The site on ribosome-binding factor A from the Patescibacteria group poses a mixed chemical problem. A binder must satisfy the backbone hydrogen-bonding groups of an exposed strand, cover the nonpolar side chains along it, and accommodate both acidic and basic residues on the surrounding helices.

Target sequence: MKNISRHKDEKMVSLISRFAAEYFNLESNKDSLITVTRTDVLDRGRRALVYFTALPKEKEAAVLEFAKRRKRDFRQFIMGKKSFGFVPRIDFCIDEGEHNRQRIDELSNES

Starting minibinder, 86 residues: MLKVTEKNIEKAKEVIKKFLPGAEVLEIKALPEIEPSPRPNYKYVFDAYLVLKFPDYIDQYEAHIFLDENGEPEGMNLYRLLFPLQ

Predicted starting complex, target first:
């Protein structure tokens, strides 16, 4: 019946998602849109998975490689914000379901 | 002390349509300040809150809208909001 852990997780999810978007602002690729879509908090708050998409979709693998290579740097960036007493381990994933939800590519996919 | 104009907002909607042609911008509320961009490829940035309609859902986002050296919106990043803006 208690929802205290849900409120704590919602606050953590919201902050990590915001900081991930700020961190992606440091990406210098002007030809892509990066969207942070959700963050899952796992292992009782010790891990977080940040989900994102990138458009055009061809750029997504490169953005994912960048993000995974830089996840330790991202964790340090979050630690500098002083918003947490404990910063979870961070990893990044493509939000495969978000592309389906948007259904954009099937209507105008011709180059 | 640059400020977001109505022209900036209209051009930002065009950038959203460029990247997300299936999305409809139901609402855009820009924060008033234009700031130096943290990205070297862009000169300025401003923040806005968006309500976007896709074919199957409506969601709220914060957008970081990047402006070129002429002050024209050309890029953006988004993150989905857990809670609606006031």
């Amino acid at each position: 019946m208690k929802n205290i852990s849900r409120h704590k997780d919602e606050k953590m999810v919201s902050l990590i998602s915001r900081f991930a978007a700020e961190y992606f602002n440091l990406e210098s690729n002007k030809d892509s849109l990066i969207t942070v879509t959700r963050t899952d908090v796992l292992d009782r708050g010790r891990r977080a998975l940040v989900y994102f998409t990138a458009l055009p979709k061809e750029k997504e693998a490169a953005v994912l490689e960048f993000a995974k290579r830089r996840k330790r740097d991202f964790r340090q960036f979050i630690m500098g914000k002083k918003s947490f007493g404990f910063v979870p381990r961070i990893d990044f994933c493509i939000d495969e379901g978000e592309h389906n939800r948007q259904r954009i590519d099937e209507l105008s996919n011709e180059s | 002390m640059l400020k977001v104009t109505e022209k900036n907002i209209e051009k930002a909607k065009e950038v959203i349509k460029k990247f997300l042609p299936g999305a409809e911008v139901l609402e855009i509320k820009a924060l008033p300040e234009i700031e130096p961009s943290p990205r070297p490829n862009y000169k300025y940035v401003f923040d806005a809150y968006l309500v976007l309609k896709f074919p199957d859902y409506i969601d709220q986002y914060e957008a970081h809208i990047f402006l070129d050296e002429n002050g024209e919106p050309e890029g953006m990043n988004l993150y989905r909001l857990l809670f609606p803006l006031q």

All structures and binding outcomes here are computational estimates, and none has been measured. Each variant is made from the baseline, meaning the best design so far, and compared with it. Substitutions are always in the binder.

## Variant 1: Tyr57Trp/Arg80Asp

From what the model says, Tyr57Trp/Arg80Asp likely diminishes binding. In the baseline, Tyr57 hydrogen-bonds to target Glu98 and lies against Arg101. Binder Arg80 bonds to the backbone of target Val36 and Thr37 and forms a salt bridge with Glu98. Aspartate could repel that glutamate, but the variant cannot be placed reliably and neither substitution is isolated. Both are dropped.

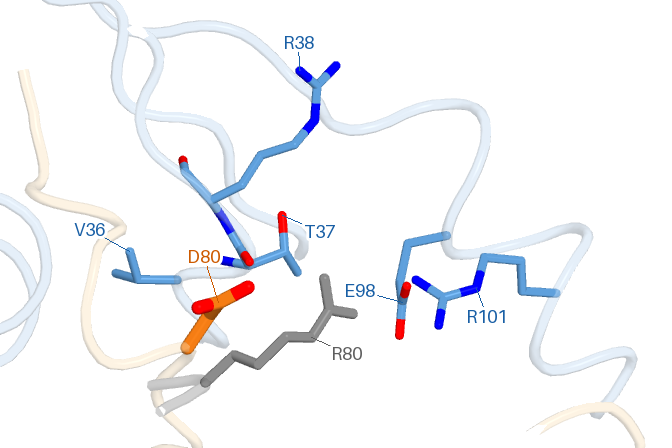
Arg80Asp overlaid on the baseline pose, with the old side chain gray, the new one orange, and target residues including Val36, Thr37 and Glu98 blue. Here and below, any dashes link polar atoms that lie close in one sampled model; the text follows the consensus of the predictions, so the two can differ.

## Variant 2: His64Lys/Arg80Tyr

Our model suggests that His64Lys/Arg80Tyr hinders recognition of the target. Baseline His64 rests against target Ala21 and Asn25, hydrogen-bonding to the latter. A flexible lysine may fit there poorly, or tyrosine may be a poor replacement for arginine. The new contacts are uncertain, and the baseline stands.

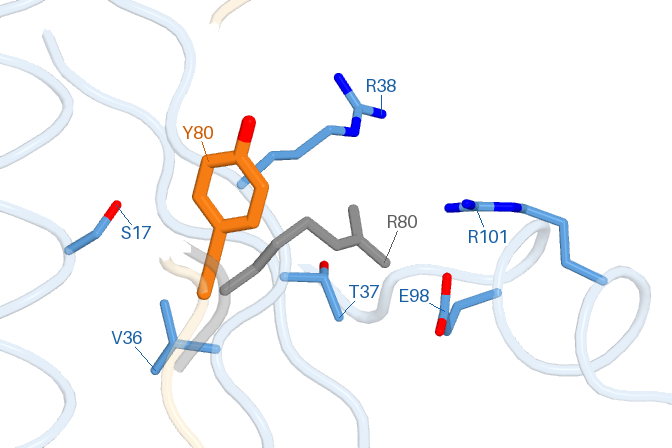
Arg80Tyr overlaid on the baseline pose near target Thr37, Arg38 and Glu98.

## Variant 3: Arg80Thr

With Arg80Thr in place, predicted binding is weaker than for the baseline. No dependable complex emerges, but this substitution isolates position 80. Threonine retains the backbone groups that pair with target Val36, so the loss probably reflects arginine's reach or charge. Arg80 stays.

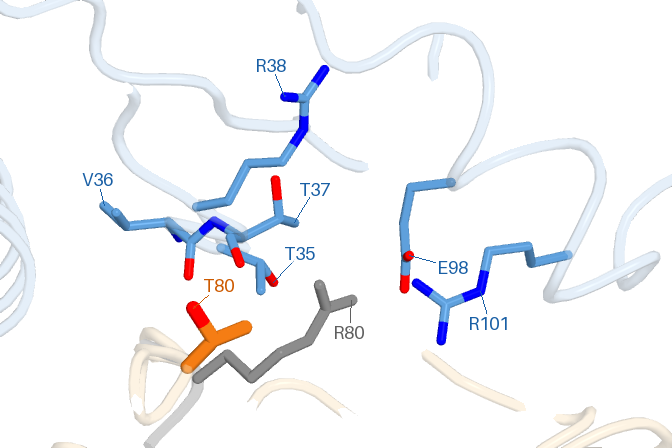
Arg80Thr superimposed on the baseline pose beside target Val36, Thr37 and Glu98.

## Variant 4: Pro38Tyr/Asn77Trp

Computed against the baseline, Pro38Tyr/Asn77Trp is negative for binding. Loop residue Pro38 only grazes target Asn25 and Leu26, whereas strand residue Asn77 hydrogen-bonds to target Asn25 and the Ile34 backbone. Tryptophan plausibly disrupts this compact polar bridge, though the variant's geometry is unresolved and the proline change may contribute. Neither is kept.

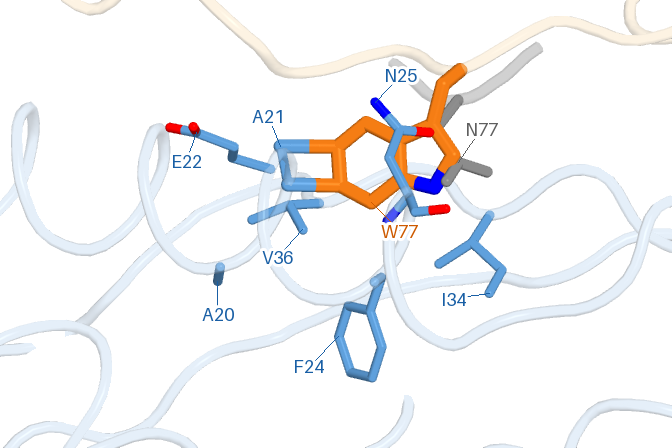
Asn77Trp among target Ala21, Phe24, Asn25 and Ile34.

## Variant 5: Phe83Tyr

The Phe83Tyr variant, modelled with the target, is seemingly no different as a binder. Phenylalanine in this loop leans against target Glu10, and tyrosine hydrogen-bonds to it instead. The new bond may only repay the cost of taking polar groups out of water. Phe83 is retained.

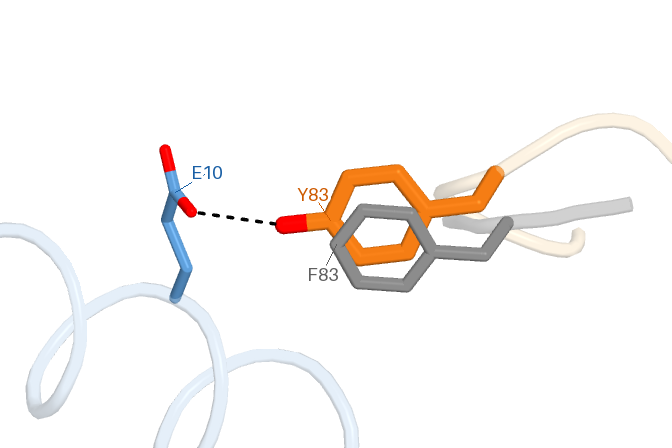
Phe83Tyr beside target Glu10.

## Variant 6: Leu78Ala

According to the model, Leu78Ala likely weakens binding. Leu78 pairs its backbone with target Ile34 and Val36 while its side chain covers Leu33 and Thr35. Alanine offers less nonpolar surface and favors strands less, either of which could explain the loss, although its placement is uncertain. Leucine stays.

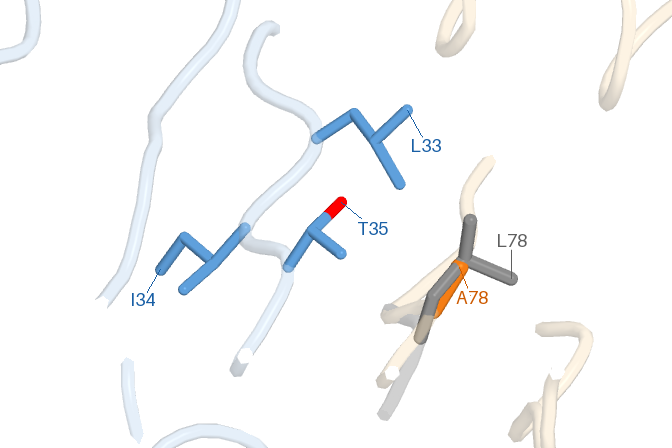
Leu78Ala overlaid on the baseline pose along target Leu33, Ile34 and Thr35.

## Variant 7: Leu20Ala/Tyr79Ala

Our model suggests that Leu20Ala/Tyr79Ala impairs recognition. Baseline Leu20 reaches from a loop to target Leu33, Leu55 and Ile104. Binder Tyr79 lies against target Arg18, Ala21 and Val36 and hydrogen-bonds to the arginine. Both truncations presumably reduce buried surface, but no reliable complex results and their effects cannot be separated. The pair is discarded.

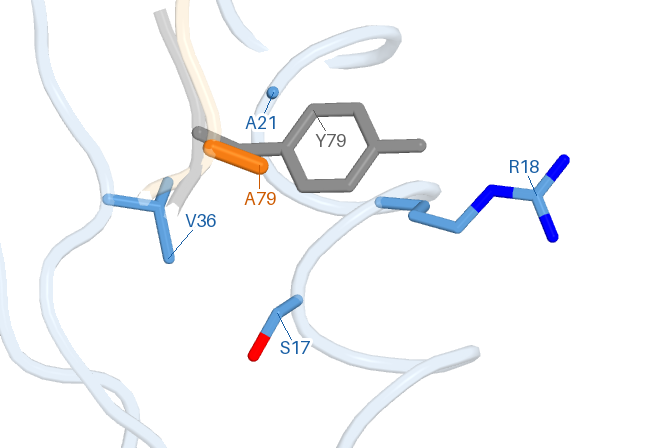
Tyr79Ala facing target Ser17, Arg18, Ala21 and Val36.

## Variant 8: Tyr61Asn

With Tyr61Asn in place, binding is expected to be weaker than for the baseline. Tyr61 extends from a binder strand to target Thr35. The shorter, more polar asparagine may fail to cover that threonine, though the model cannot settle its position. Tyr61 remains.

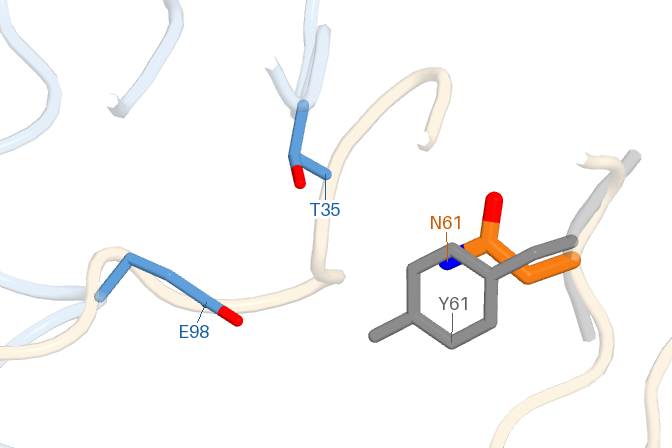
Tyr61Asn superimposed on the baseline pose near target Thr35 and Glu98.

## Variant 9: His64Leu

For His64Leu against the baseline, the computed outcome is negative for binding. Leucine could still offer nonpolar contact to target Ala21, but it cannot reproduce histidine's hydrogen bond to Asn25. With no trustworthy structure for the variant, a need for a polar ring here is an inference. His64 is retained.

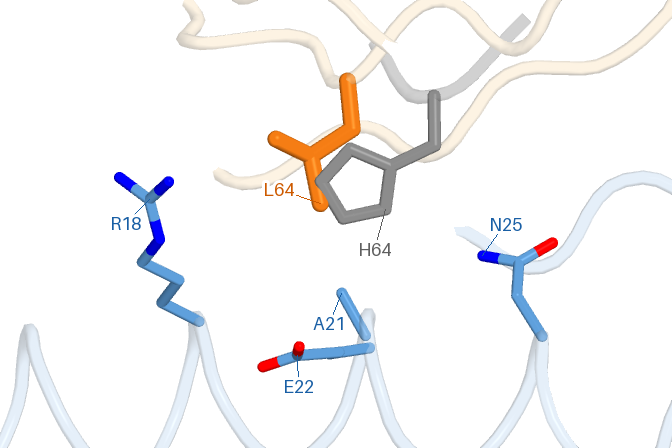
His64Leu beside target Arg18, Ala21, Glu22 and Asn25.

## Variant 10: Asp59Arg/Met76Ile

Modelled with the target, Asp59Arg/Met76Ile is seemingly a weaker binder. Baseline Asp59 forms a salt bridge with target Arg101, and binder Met76 touches target Leu33. The charge reversal could introduce repulsion, while branched isoleucine may fit less easily than methionine. The uncertain complex distinguishes neither explanation, and both substitutions are dropped.

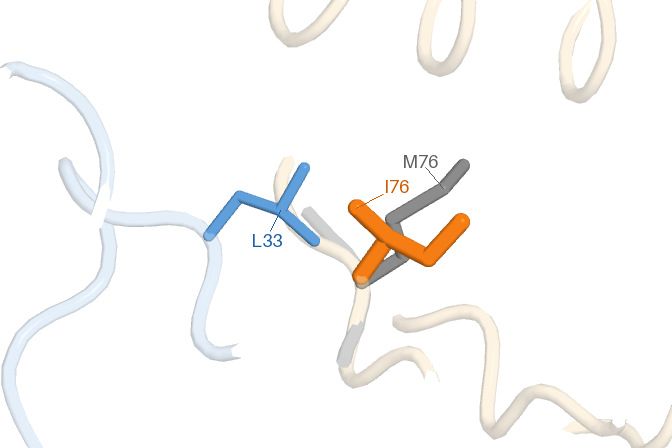
Met76Ile overlaid on the baseline pose next to target Leu33.

## Variant 11: Arg80Glu

From what the model says, Arg80Glu likely reduces binding. Arg80 sits near the like-charged target Arg101, which an acid might complement, but target Glu98 is also close. The glutamate's contacts are unresolved. Taken with the aspartate, tyrosine and threonine variants, the result is consistent with a preference for arginine's long, cationic hydrogen-bond donor. The baseline is unchanged.

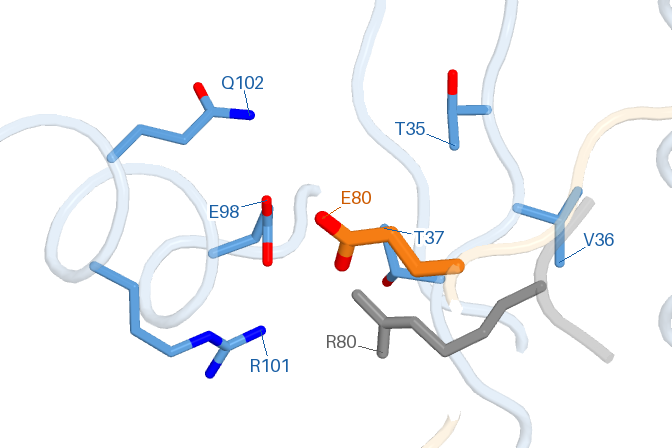
Arg80Glu among target Thr37, Glu98, Arg101 and Gln102.

## Variant 12: Tyr57His

Our model suggests that Tyr57His enhances recognition of the target. The smaller ring keeps contact with target Arg101 but gives up the hydrogen bond to Glu98. Elsewhere, binder Arg39 gains a bond to the backbone of target Asn29, and binder Asp59 comes near the like-charged target Glu98. These mixed changes do not clearly explain the gain. His57 enters the baseline.

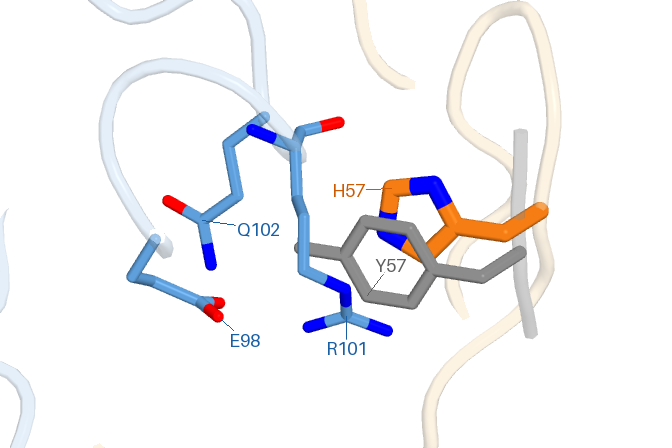
Tyr57His beside target Glu98, Arg101 and Gln102.

## Variant 13: Leu20Pro

With Leu20Pro in place, predicted binding is far weaker than for the baseline, where Leu20 contacts target Leu33. Proline shortens that nonpolar reach, removes a backbone NH and restricts the loop. Local distortion is plausible, but the variant has no well-defined binding geometry to confirm it. Leu20 stays.

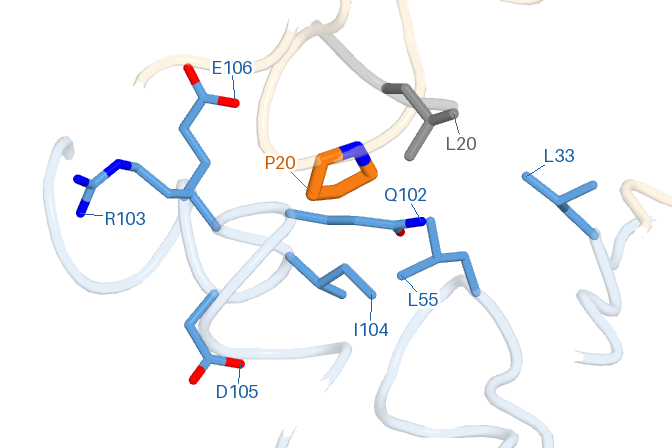
Leu20Pro superimposed on the baseline pose near target Leu33, Leu55 and Ile104.

## Variant 14: Phe19Lys/Leu82Gln

Computed against the baseline, Phe19Lys/Leu82Gln is strongly positive for binding. In the binder's helix, Lys19 keeps phenylalanine's contact with target Leu33 but loses Ser32. Loop position 82 leaves target Val13 to lie against Arg38 and hydrogen-bond to the Thr39 backbone, possibly extending recognition along the strand.

Binder Arg39 also gains bonds to the backbone of target Asn25, Glu27 and Ser32, while it and binder Asn77 lose their contacts with target Ser28. Neither substitution can be credited alone, and both are carried forward.

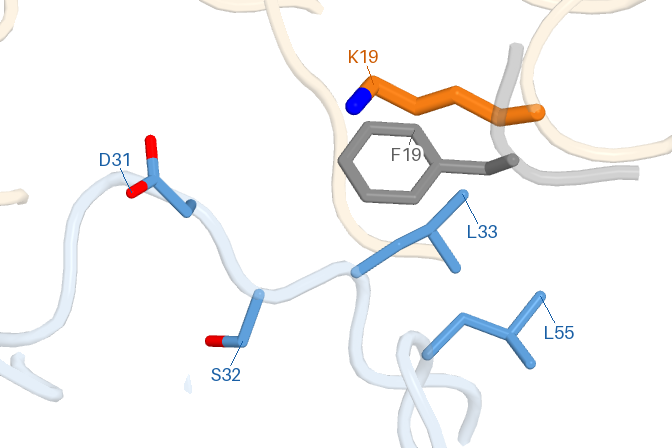
Phe19Lys near target Asp31, Ser32, Leu33 and Leu55.

## Variant 15: Pro40Gln/Met76Tyr

The modelled Pro40Gln/Met76Tyr variant appears to be a much weaker binder. In the baseline, Pro40 meets target Ser28 and Met76 meets target Leu33. Glutamine may loosen the loop, and a rigid tyrosine may crowd the strand interface. No reliable arrangement is available to test either idea, and neither substitution is kept.

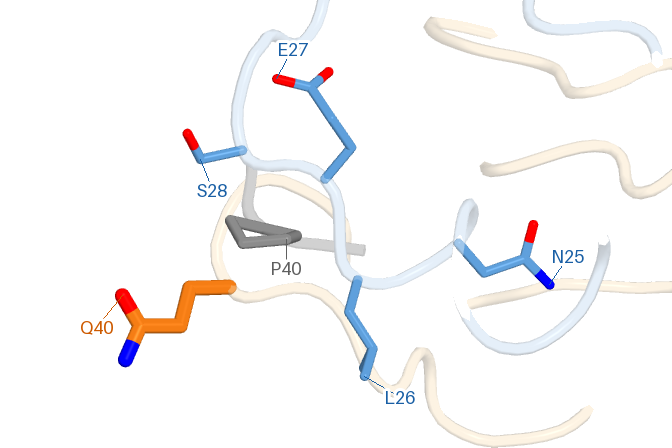
Pro40Gln overlaid on the baseline pose beside target Asn25, Leu26, Glu27 and Ser28.

## Variant 16: Arg39Ser/Leu78Met

According to the model, Arg39Ser/Leu78Met likely enhances binding. Arg39 bonds to target Asn25, Glu27, Asn29 and Ser32, including a salt bridge to the glutamate. Serine instead nestles against target Ser28 and bonds to its backbone. Met78 preserves the pairing with target Ile34 and Val36 and the contact with Thr35, but loses Leu33.

Elsewhere, binder Tyr79 gains contact with target Val36, binder Pro40 leaves target Ser28, and binder Glu62 loses its salt bridge to target Arg18. Serine may cost less to immobilize than arginine, but the contacts offer no clear explanation and the substitutions are not tested separately. Both are adopted.

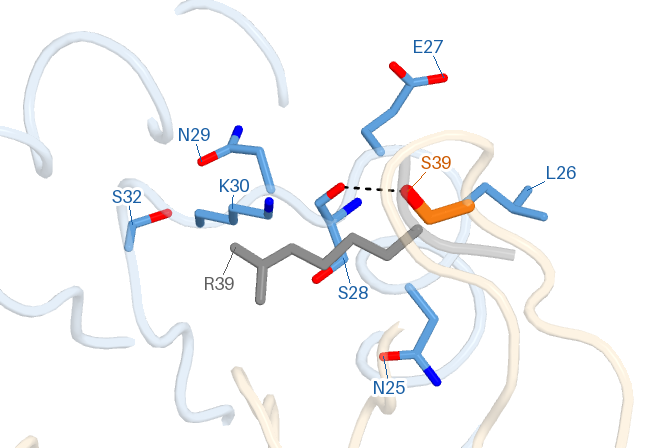
Arg39Ser among target Asn25, Glu27, Ser28, Asn29 and Ser32.

## The resulting design

The best design carries Phe19Lys/Arg39Ser/Tyr57His/Leu78Met/Leu82Gln and is predicted to bind far better than the start, with a confidently modelled interface.

Final sequence: MLKVTEKNIEKAKEVIKKKLPGAEVLEIKALPEIEPSPSPNYKYVFDAYLVLKFPDHIDQYEAHIFLDENGEPEGMNMYRLQFPLQ

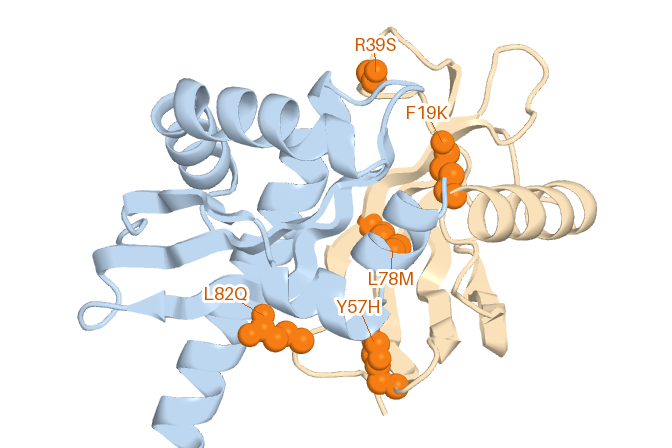
The whole final complex, with the target pale blue, the binder pale orange, and side chains that differ from the start as orange spheres.

## What this target wants

The predictions favor a binder strand, positions 76 to 80, that pairs with the backbone of target Ile34 and Val36. Its preferred side chains are flexible and nonpolar at 76, a small amide at 77, methionine or leucine at 78, aromatic at 79 and arginine at 80. Single substitutions support the importance of 78 and 80, while the others rest on paired changes.

Around this strand, the models favor binder His64 against target Asn25, Tyr61 over target Thr35, Leu20 on target Leu33, and His57 with Asp59 beside target Arg101. Binder Lys19 with Gln82, and Ser39 with Met78, are favored as pairs, and position 83 accepts phenylalanine or tyrosine.

The predictions argue against shrinking binder positions 61 or 78, or placing threonine or an acid at 80, leucine at 64 or proline at 20. More tentatively, they disfavor bulky aromatics at 76 and 77 and a positive charge at 59. Overall they favor preserving the paired strand and its surrounding side chains over simply adding hydrogen bonds at the rim.